Refining a nanobody against a Fibrobacter GIY-YIG protein

A phenylalanine at the end of a helix offers its ring to the nanobody studied here, as part of a largely hydrophobic site on a GIY-YIG domain-containing protein from Fibrobacter. Every structure and binding outcome below is computed, not measured.

Target sequence: MNNNYYVYILTNKYKTVFYTGVTNDLYRRTLEHKMKVNDGFSEKYNADCLVYYELFFNITDAIKREERLKRWKRKWKMELIEKFNPQWKDLFEEIGDACSVAGMTV

Starting nanobody: QVQLVESGGGLVQPRGSLRLSCAASGFTSSIKIISWYRQAPGKEREMVSTITLADGTPNYSDSVKGRFTISRDNAKNTVYLHMNSLKPEDTAVYYCNAGLFGRGPWGQGTQVTVSS

Backbone model:
Amino acid sequence: MNNNYYVYILTNKYKTVFYTGVTNDLYRRTLEHKMKVNDGFSEKYNADCLVYYELFFNITDAIKREERLKRWKRKWKMELIEKFNPQWKDLFEEIGDACSVAGMTV
Amino acid sequence: QVQLVESGGGLVQPRGSLRLSCAASGFTSSIKIISWYRQAPGKEREMVSTITLADGTPNYSDSVKGRFTISRDNAKNTVYLHMNSLKPEDTAVYYCNAGLFGRGPWGQGTQVTVSS
């Protein structure tokens, strides 16, 4: 019944690093990336800002999309993100609010 | 701040077709993904299709893949669900949704009935 998968893109503050991944728990996975940045070792180069996501019904389609996005030129990823998230906000709080309003632990 | 209105439901014979519409109004610039859900009597609401508005990328559940097509008309702030090869199992109230994790905003729903 719960078959939601997300392809997502993280970036750093300077938009110099882009990480593309797949998860079945967008909030938890993003939090894990942020916790790794807080280790202080790769802080300025680690991508921990969630700037894009897509929803999928099965893992195979999500993996295919992830693989395409990883091969895209940087410019094409930035154009996609700018249409989706023109202010380049870190979307982490938005998805956290959505989880907590349902009365569920995140 | 966002209102969604579904339309286009009705009664159709098996193997028939319908086109549903989801018209959005209000602060629509914040909408990232539009999803279609359906709820048959006595069943939980299930997601059947999504569209990412940034590039129009569609996705479908296995139960409708190959039969349903989702699309958008940016000028009208409207998302369409073209349903083909309809089966009695597709009978449900269809809802569009603009939120995450099954949160609103939701439309009021439009009934689709596929008779045998």

That phenylalanine is target F84, and binder K32 in CDR1 and T52 and A54 in CDR2 gather around it. Binder M47, T50, N59 and S61 cover target L55 to F57. In CDR3, binder L100, F101 and R103 meet the target helix bearing I95, A98 and C99. Each step modifies the current lead, initially this starting design, and is judged against it.

Step 1 makes A54->S in CDR2, and predicted binding is improved. Serine rests against target K83 and F84 just as alanine does, while the salt bridges from binder K32 to target E94 and from binder D55 to target R65 disappear. These contacts do not explain the gain. S54 is carried forward.

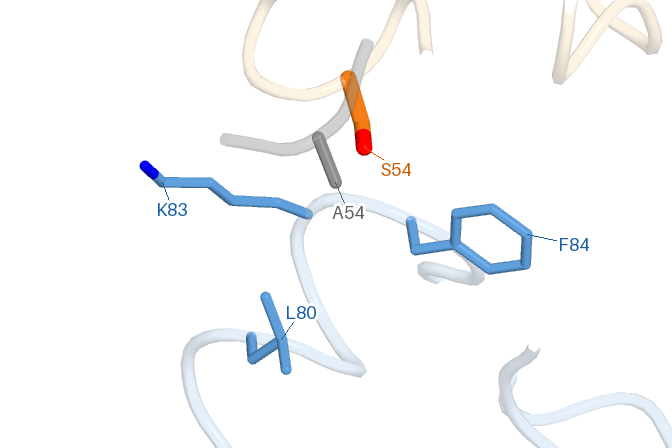
A54->S beside target L80, K83 and F84, with the old side chain gray, the new one orange and target residues blue. Each close-up shows one of several predicted models, with close polar atoms joined by dashes; the text follows the consensus of the predictions, so the two can differ.

Step 2, T52->L in CDR2, comes out ahead in the prediction. Leucine keeps the contact with target F84 and extends to target E54, suggesting that a longer nonpolar side chain fills this space better. Elsewhere, binder K32 gains target Y53, binder F101 gains target L26, and binder R103 shifts its packing from target A98 to C99. This variant becomes the current lead.

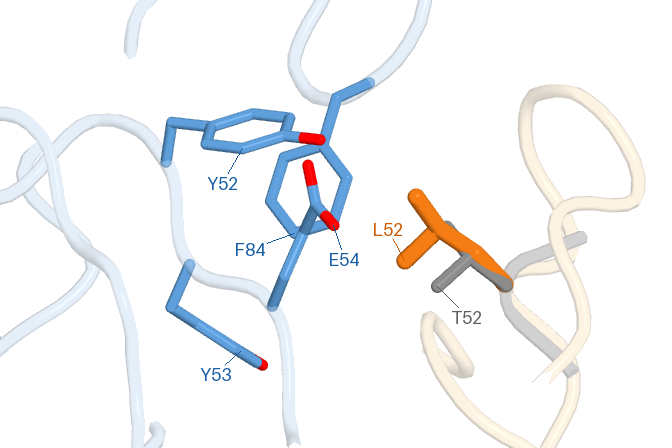
T52->L with target Y52, Y53, E54 and F84.

Step 3 tries L52->Y at the same position, and predicted binding is greatly reduced. Tyrosine still touches target E54 and F84 and adds hydrogen bonds to the backbone of target Y53, E54 and L55. Its neighbours rearrange, however: despite some new contacts, binder S54 loses target F84 and binder T50 loses target F57. The ring may be too bulky, so added hydrogen bonds need not mean a better fit. Leucine stays.

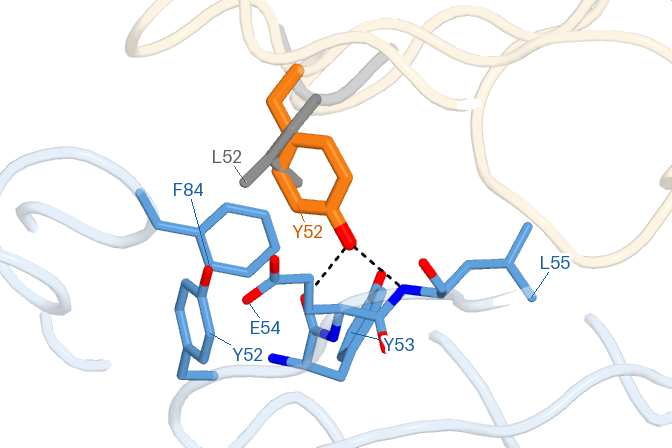
L52->Y with target Y53, E54, L55 and F84.

In step 4, F101->R in CDR3 comes out behind in the prediction. The phenylalanine nestles among target Y6, L26, I95, A98 and C99, whereas arginine finds no lasting partner. Binder R103 also loses its hydrogen bond to the backbone of target A98. A charged, flexible side chain appears poorly suited to this hydrophobic patch.

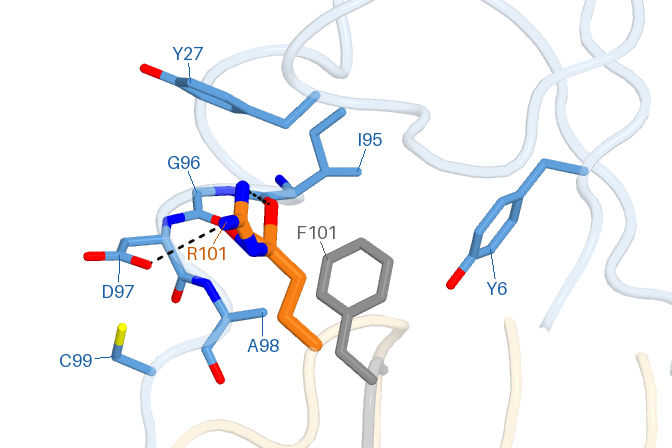
F101->R with target Y6, I95, A98 and C99.

Step 5 combines T50->D in CDR2 with F101->P and R103->S in CDR3, and predicted binding is sharply reduced. In the current lead, T50 touches target F57, F101 occupies the hydrophobic patch, and R103 hydrogen bonds to the backbone of target A98 and C99. The variant cannot be placed reliably on the target, so its contacts are unknown and the loss cannot be assigned to one substitution.

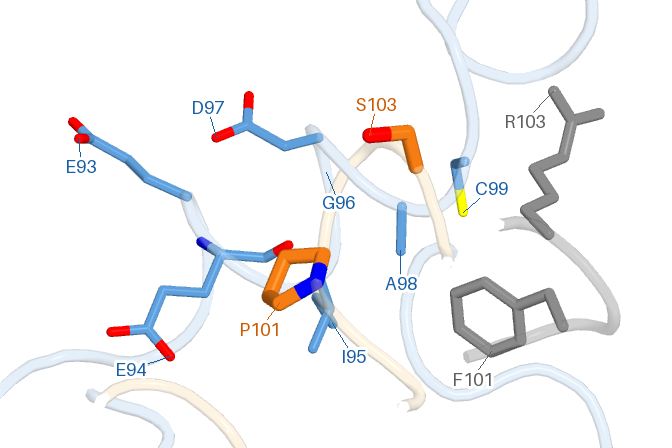
F101->P and R103->S near target I95, A98 and C99, with the variant overlaid on the earlier design's pose.

Step 6 makes S54->D in CDR2 and falls far behind in the prediction. Serine lies against target K83 and F84, but with aspartate no dependable binding arrangement emerges. One might expect the target lysine to welcome an acid. A possible explanation is that stripping water from a carboxylate beside the phenylalanine ring costs more than any such pairing returns.

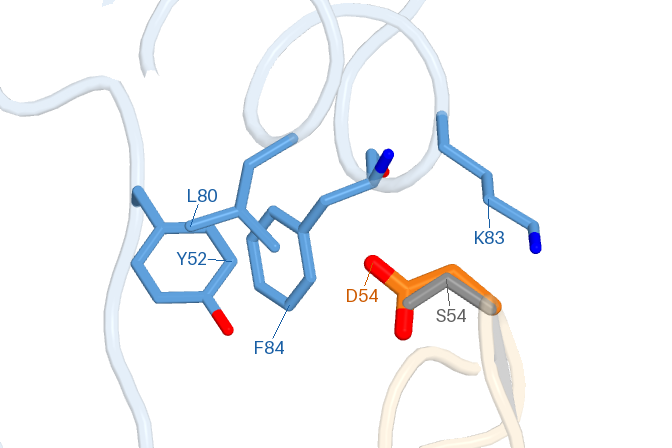
S54->D near target L80, K83 and F84, with the variant overlaid on the earlier design's pose.

Step 7 brings together I33->V in CDR1, N59->S in CDR2 and F101->Y in CDR3, and predicted binding is reduced. Valine preserves the contact with target Y53. Serine keeps target F57 but gives up target F56 and the asparagine's hydrogen bond to the backbone of target L55. Tyrosine retains only target C99 from the hydrophobic patch. Either loss could matter, and the step does not separate them.

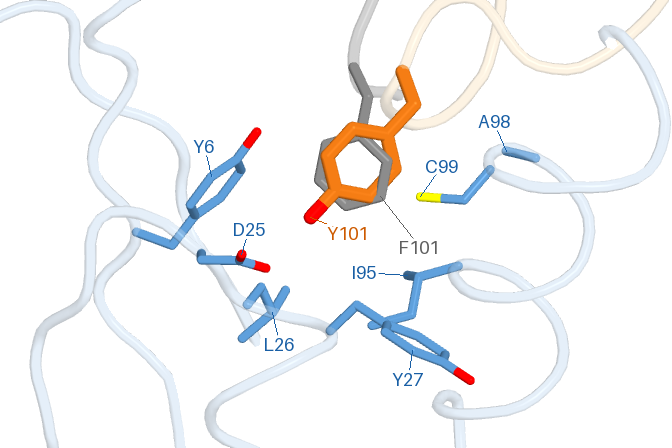
F101->Y with target Y6, L26, I95, A98 and C99.

Step 8, with K32->P, T50->W and R103->I, one in each CDR, comes out far behind in the prediction. Beforehand, K32 lies against target Y53, F84 and L91, T50 against target F57, and R103 against target C99. The variant's position on the target is uncertain. Proline may distort CDR1, or tryptophan may crowd the interface, but neither idea is tested alone.

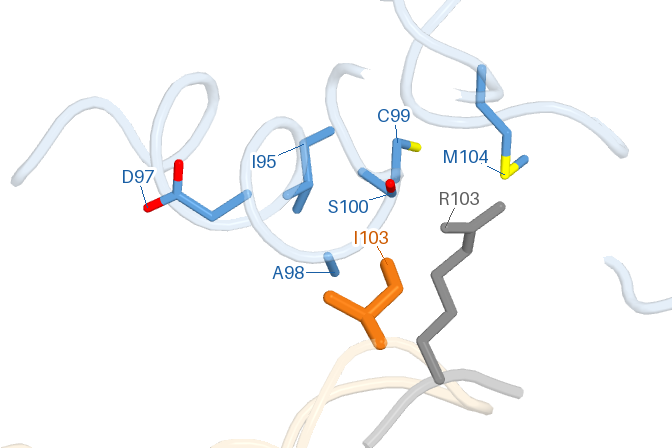
R103->I near target D97, A98, C99 and M104, with the variant overlaid on the earlier design's pose.

Step 9, with K32->R, D55->I and L100->I, again one in each CDR, comes out ahead in the prediction. Arginine leaves target Y53 but keeps F84 and L91, adding a hydrogen bond to the backbone of target F84 and a salt bridge with target E94, although it also approaches the like charge of target K89. At binder position 55, an aspartate that only grazes target K83 becomes an isoleucine resting on target L80. Binder I100 keeps target Y53 and exchanges target I95 for Y6.

Both the new polar bonds and the nonpolar match with target L80 are plausible contributors, though no substitution can be credited individually. All three enter the current lead.

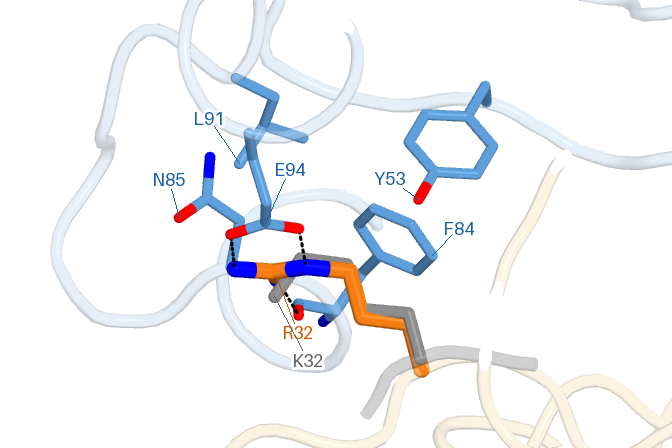
K32->R with target Y53, F84, N85, L91 and E94.

Step 10 introduces I33->L in CDR1 with F101->P and R103->Y in CDR3, and predicted binding is greatly reduced. Leucine loses target Y53 and only brushes target L55. Proline also meets target L55, leaving the hydrophobic patch, while tyrosine spreads from target A98 onto C99, A102 and M104. Binder L52 and S54 both lose target F84. The tyrosine's wider reach apparently cannot offset the disruption elsewhere.

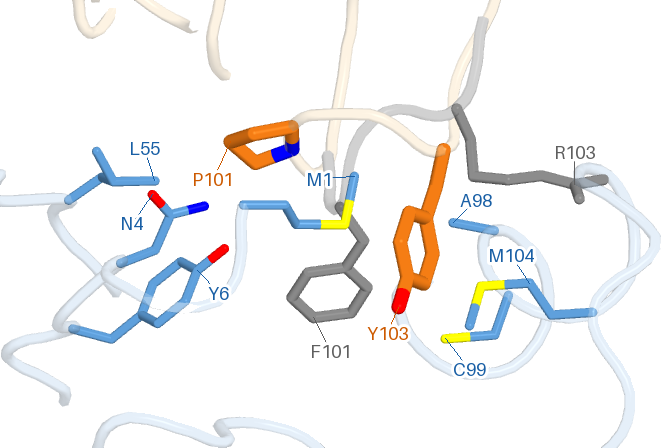
R103->Y and F101->P with target Y6, L55, A98, C99 and M104.

With N59->M in CDR2, step 11 lands far behind in the prediction. Methionine still lies against target F56 and F57, but it cannot reproduce the asparagine's hydrogen bond to the backbone of target L55. Binder R32 also loses target L91, and binder T50 loses target F57. The amide probably helps hold CDR2 in register, a role that hydrophobic contact alone does not fill.

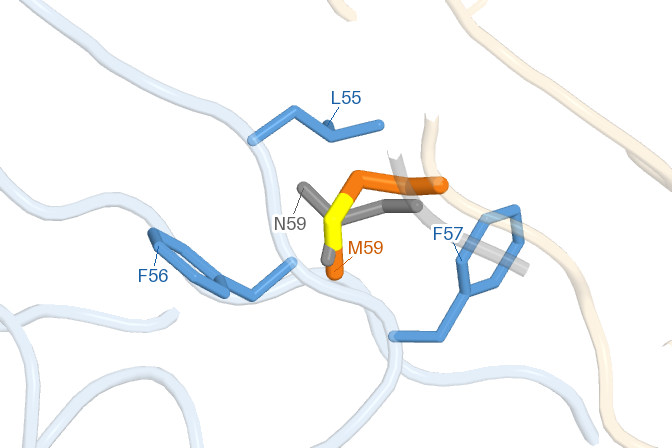
N59->M with target L55, F56 and F57.

Step 12 joins R32->W in CDR1 to L52->F and N59->D in CDR2, and predicted binding is strongly reduced. No trustworthy model of the complex results. The substitutions remove the arginine that pairs with target E94, enlarge the residue beside target F84, and replace the amide that bonds to target L55. The latter two echo steps 3 and 11, but their shares of the loss are unknown.

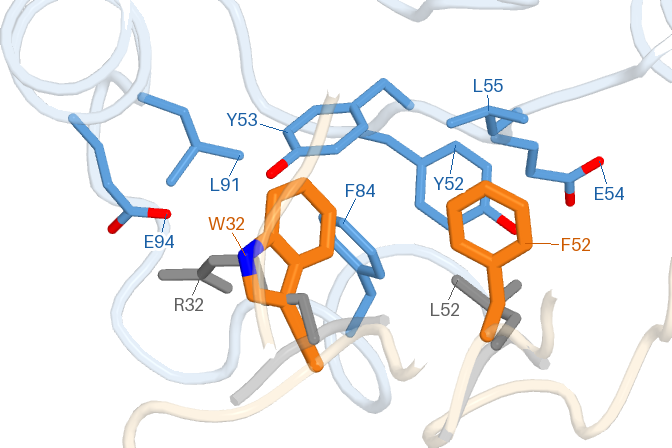
R32->W and L52->F near target E54, F84, L91 and E94, with the variant overlaid on the earlier design's pose.

Step 13 tests F101->V in CDR3, which comes out far behind in the prediction. Phenylalanine reaches target Y6, L26, I95 and C99, while valine holds no consistent contact. Being hydrophobic is evidently not enough here, and the short, branched side chain probably lacks the reach and flat surface of the ring.

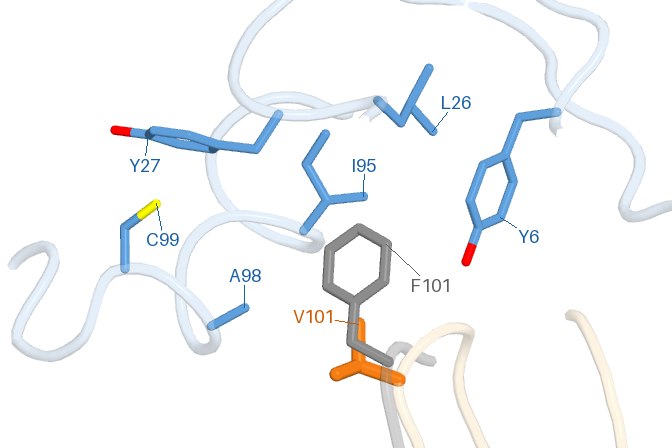
F101->V with target Y6, L26, I95 and C99.

In step 14, R103->L in CDR3 reduces predicted binding. Leucine keeps the arginine's contact with target A98 and adds target D97. Elsewhere, binder I100 gains target I95 and binder R32 loses target L91. The contacts give no clear explanation, although a positive side chain may suit the neighbourhood of the acidic target D97 better than a nonpolar one.

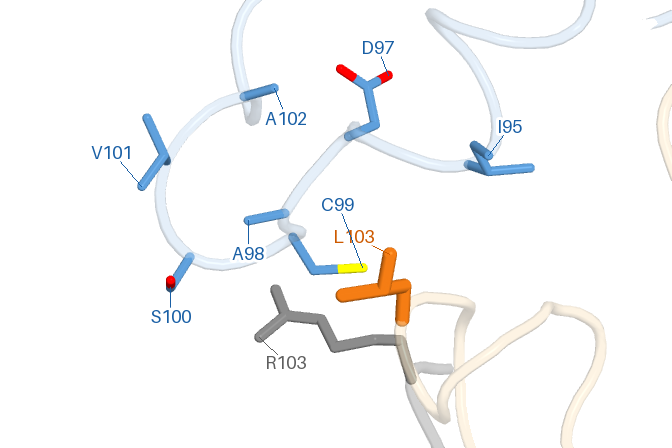
R103->L with target D97, A98 and C99.

Step 15 applies T50->P and N59->L in CDR2 with I100->E in CDR3, and it falls far behind in the prediction. The original residues touch target F57, bond to the backbone of target L55, and lie against target Y6 and Y53, respectively. The variant has no reliable placement. A constrained backbone, a missing hydrogen bond and a charge among aromatic rings are all possible causes.

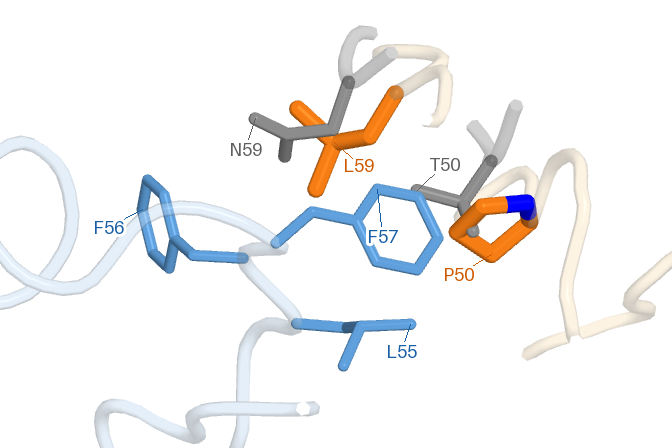
N59->L and T50->P near target L55, F56 and F57, with the variant overlaid on the earlier design's pose.

Step 16 makes F101->P alone, and predicted binding is greatly reduced. Proline touches target L55 instead of target Y6, L26, I95 and C99. Binder I100 picks up target I95 and A98, apparently without replacing the ring. This substitution is therefore damaging by itself in the model, which may account for part of the losses in steps 5 and 10.

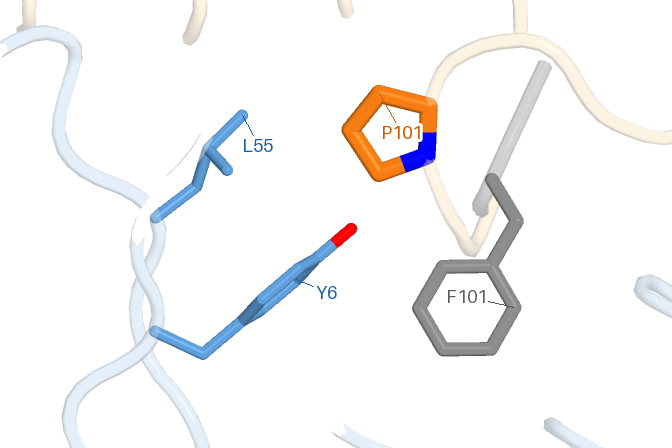
F101->P near target Y6 and L55, with the old binder overlaid on the new pose.

Step 17, I100->V in CDR3, comes out behind in the prediction. Isoleucine sits against target Y6 and Y53, whereas valine only skims target Y53, I95 and A98. Binder R32 also loses target L91. Removing a single carbon seems to leave the side chain too short for close packing.

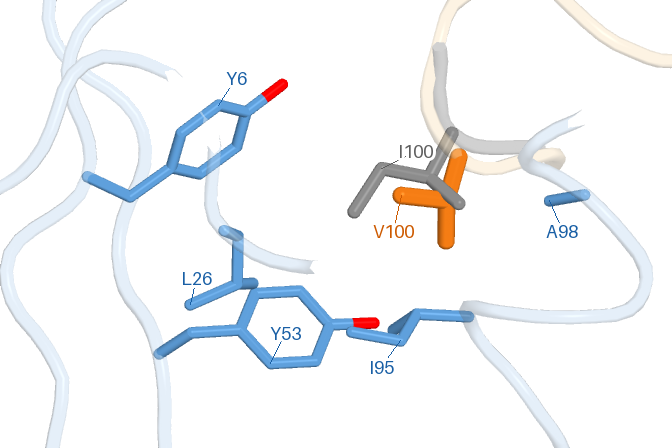
I100->V with target Y6, Y53, I95 and A98.

The best design overall is the lead from step 9, which carries K32->R, T52->L, A54->S, D55->I and L100->I. Its predicted binding is greatly improved over the start, and its interface is modelled with confidence.

Final nanobody: QVQLVESGGGLVQPRGSLRLSCAASGFTSSIRIISWYRQAPGKEREMVSTILLSIGTPNYSDSVKGRFTISRDNAKNTVYLHMNSLKPEDTAVYYCNAGIFGRGPWGQGTQVTVSS

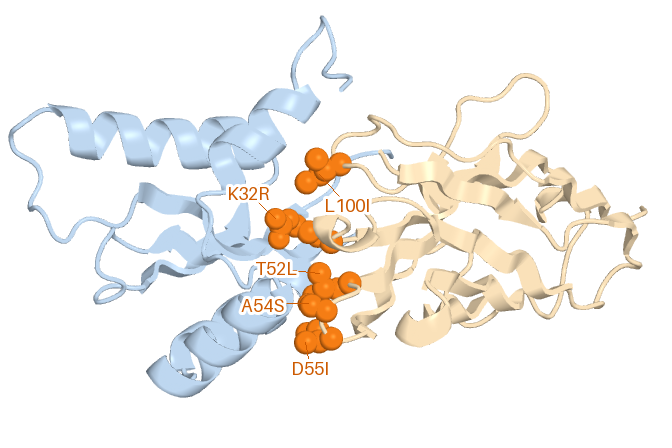
The final complex, with the target pale blue, the binder pale orange and side chains that differ from the start as orange spheres.

Against this target, the predictions favor well-fitted nonpolar side chains supported by specific polar bonds. The clearest preferences are for phenylalanine at binder position 101, against target Y6, L26, I95 and C99, and asparagine at binder position 59, bonded to the backbone of target L55. Beside target F84, they favor a medium-sized leucine at binder position 52 and a small, neutral serine at 54. In CDR3, isoleucine is preferred to valine at 100, and arginine to leucine at 103.

Binder R32, reaching target F84 and E94, and binder I55, on target L80, are favored as part of a group with I100. The framework contacts of binder M47 and S61 with target F57, and the salt bridge from binder K65 to target D61, are present in both the starting and final designs but remain untested.

The predictions argue against replacing binder F101 with a short or charged residue or proline, trading the amide at 59 for a hydrophobic chain, putting tyrosine at 52, or placing an acid at 54. They tend to favor added contacts only where the existing fit around target F84, the target L55 backbone and the hydrophobic patch is preserved.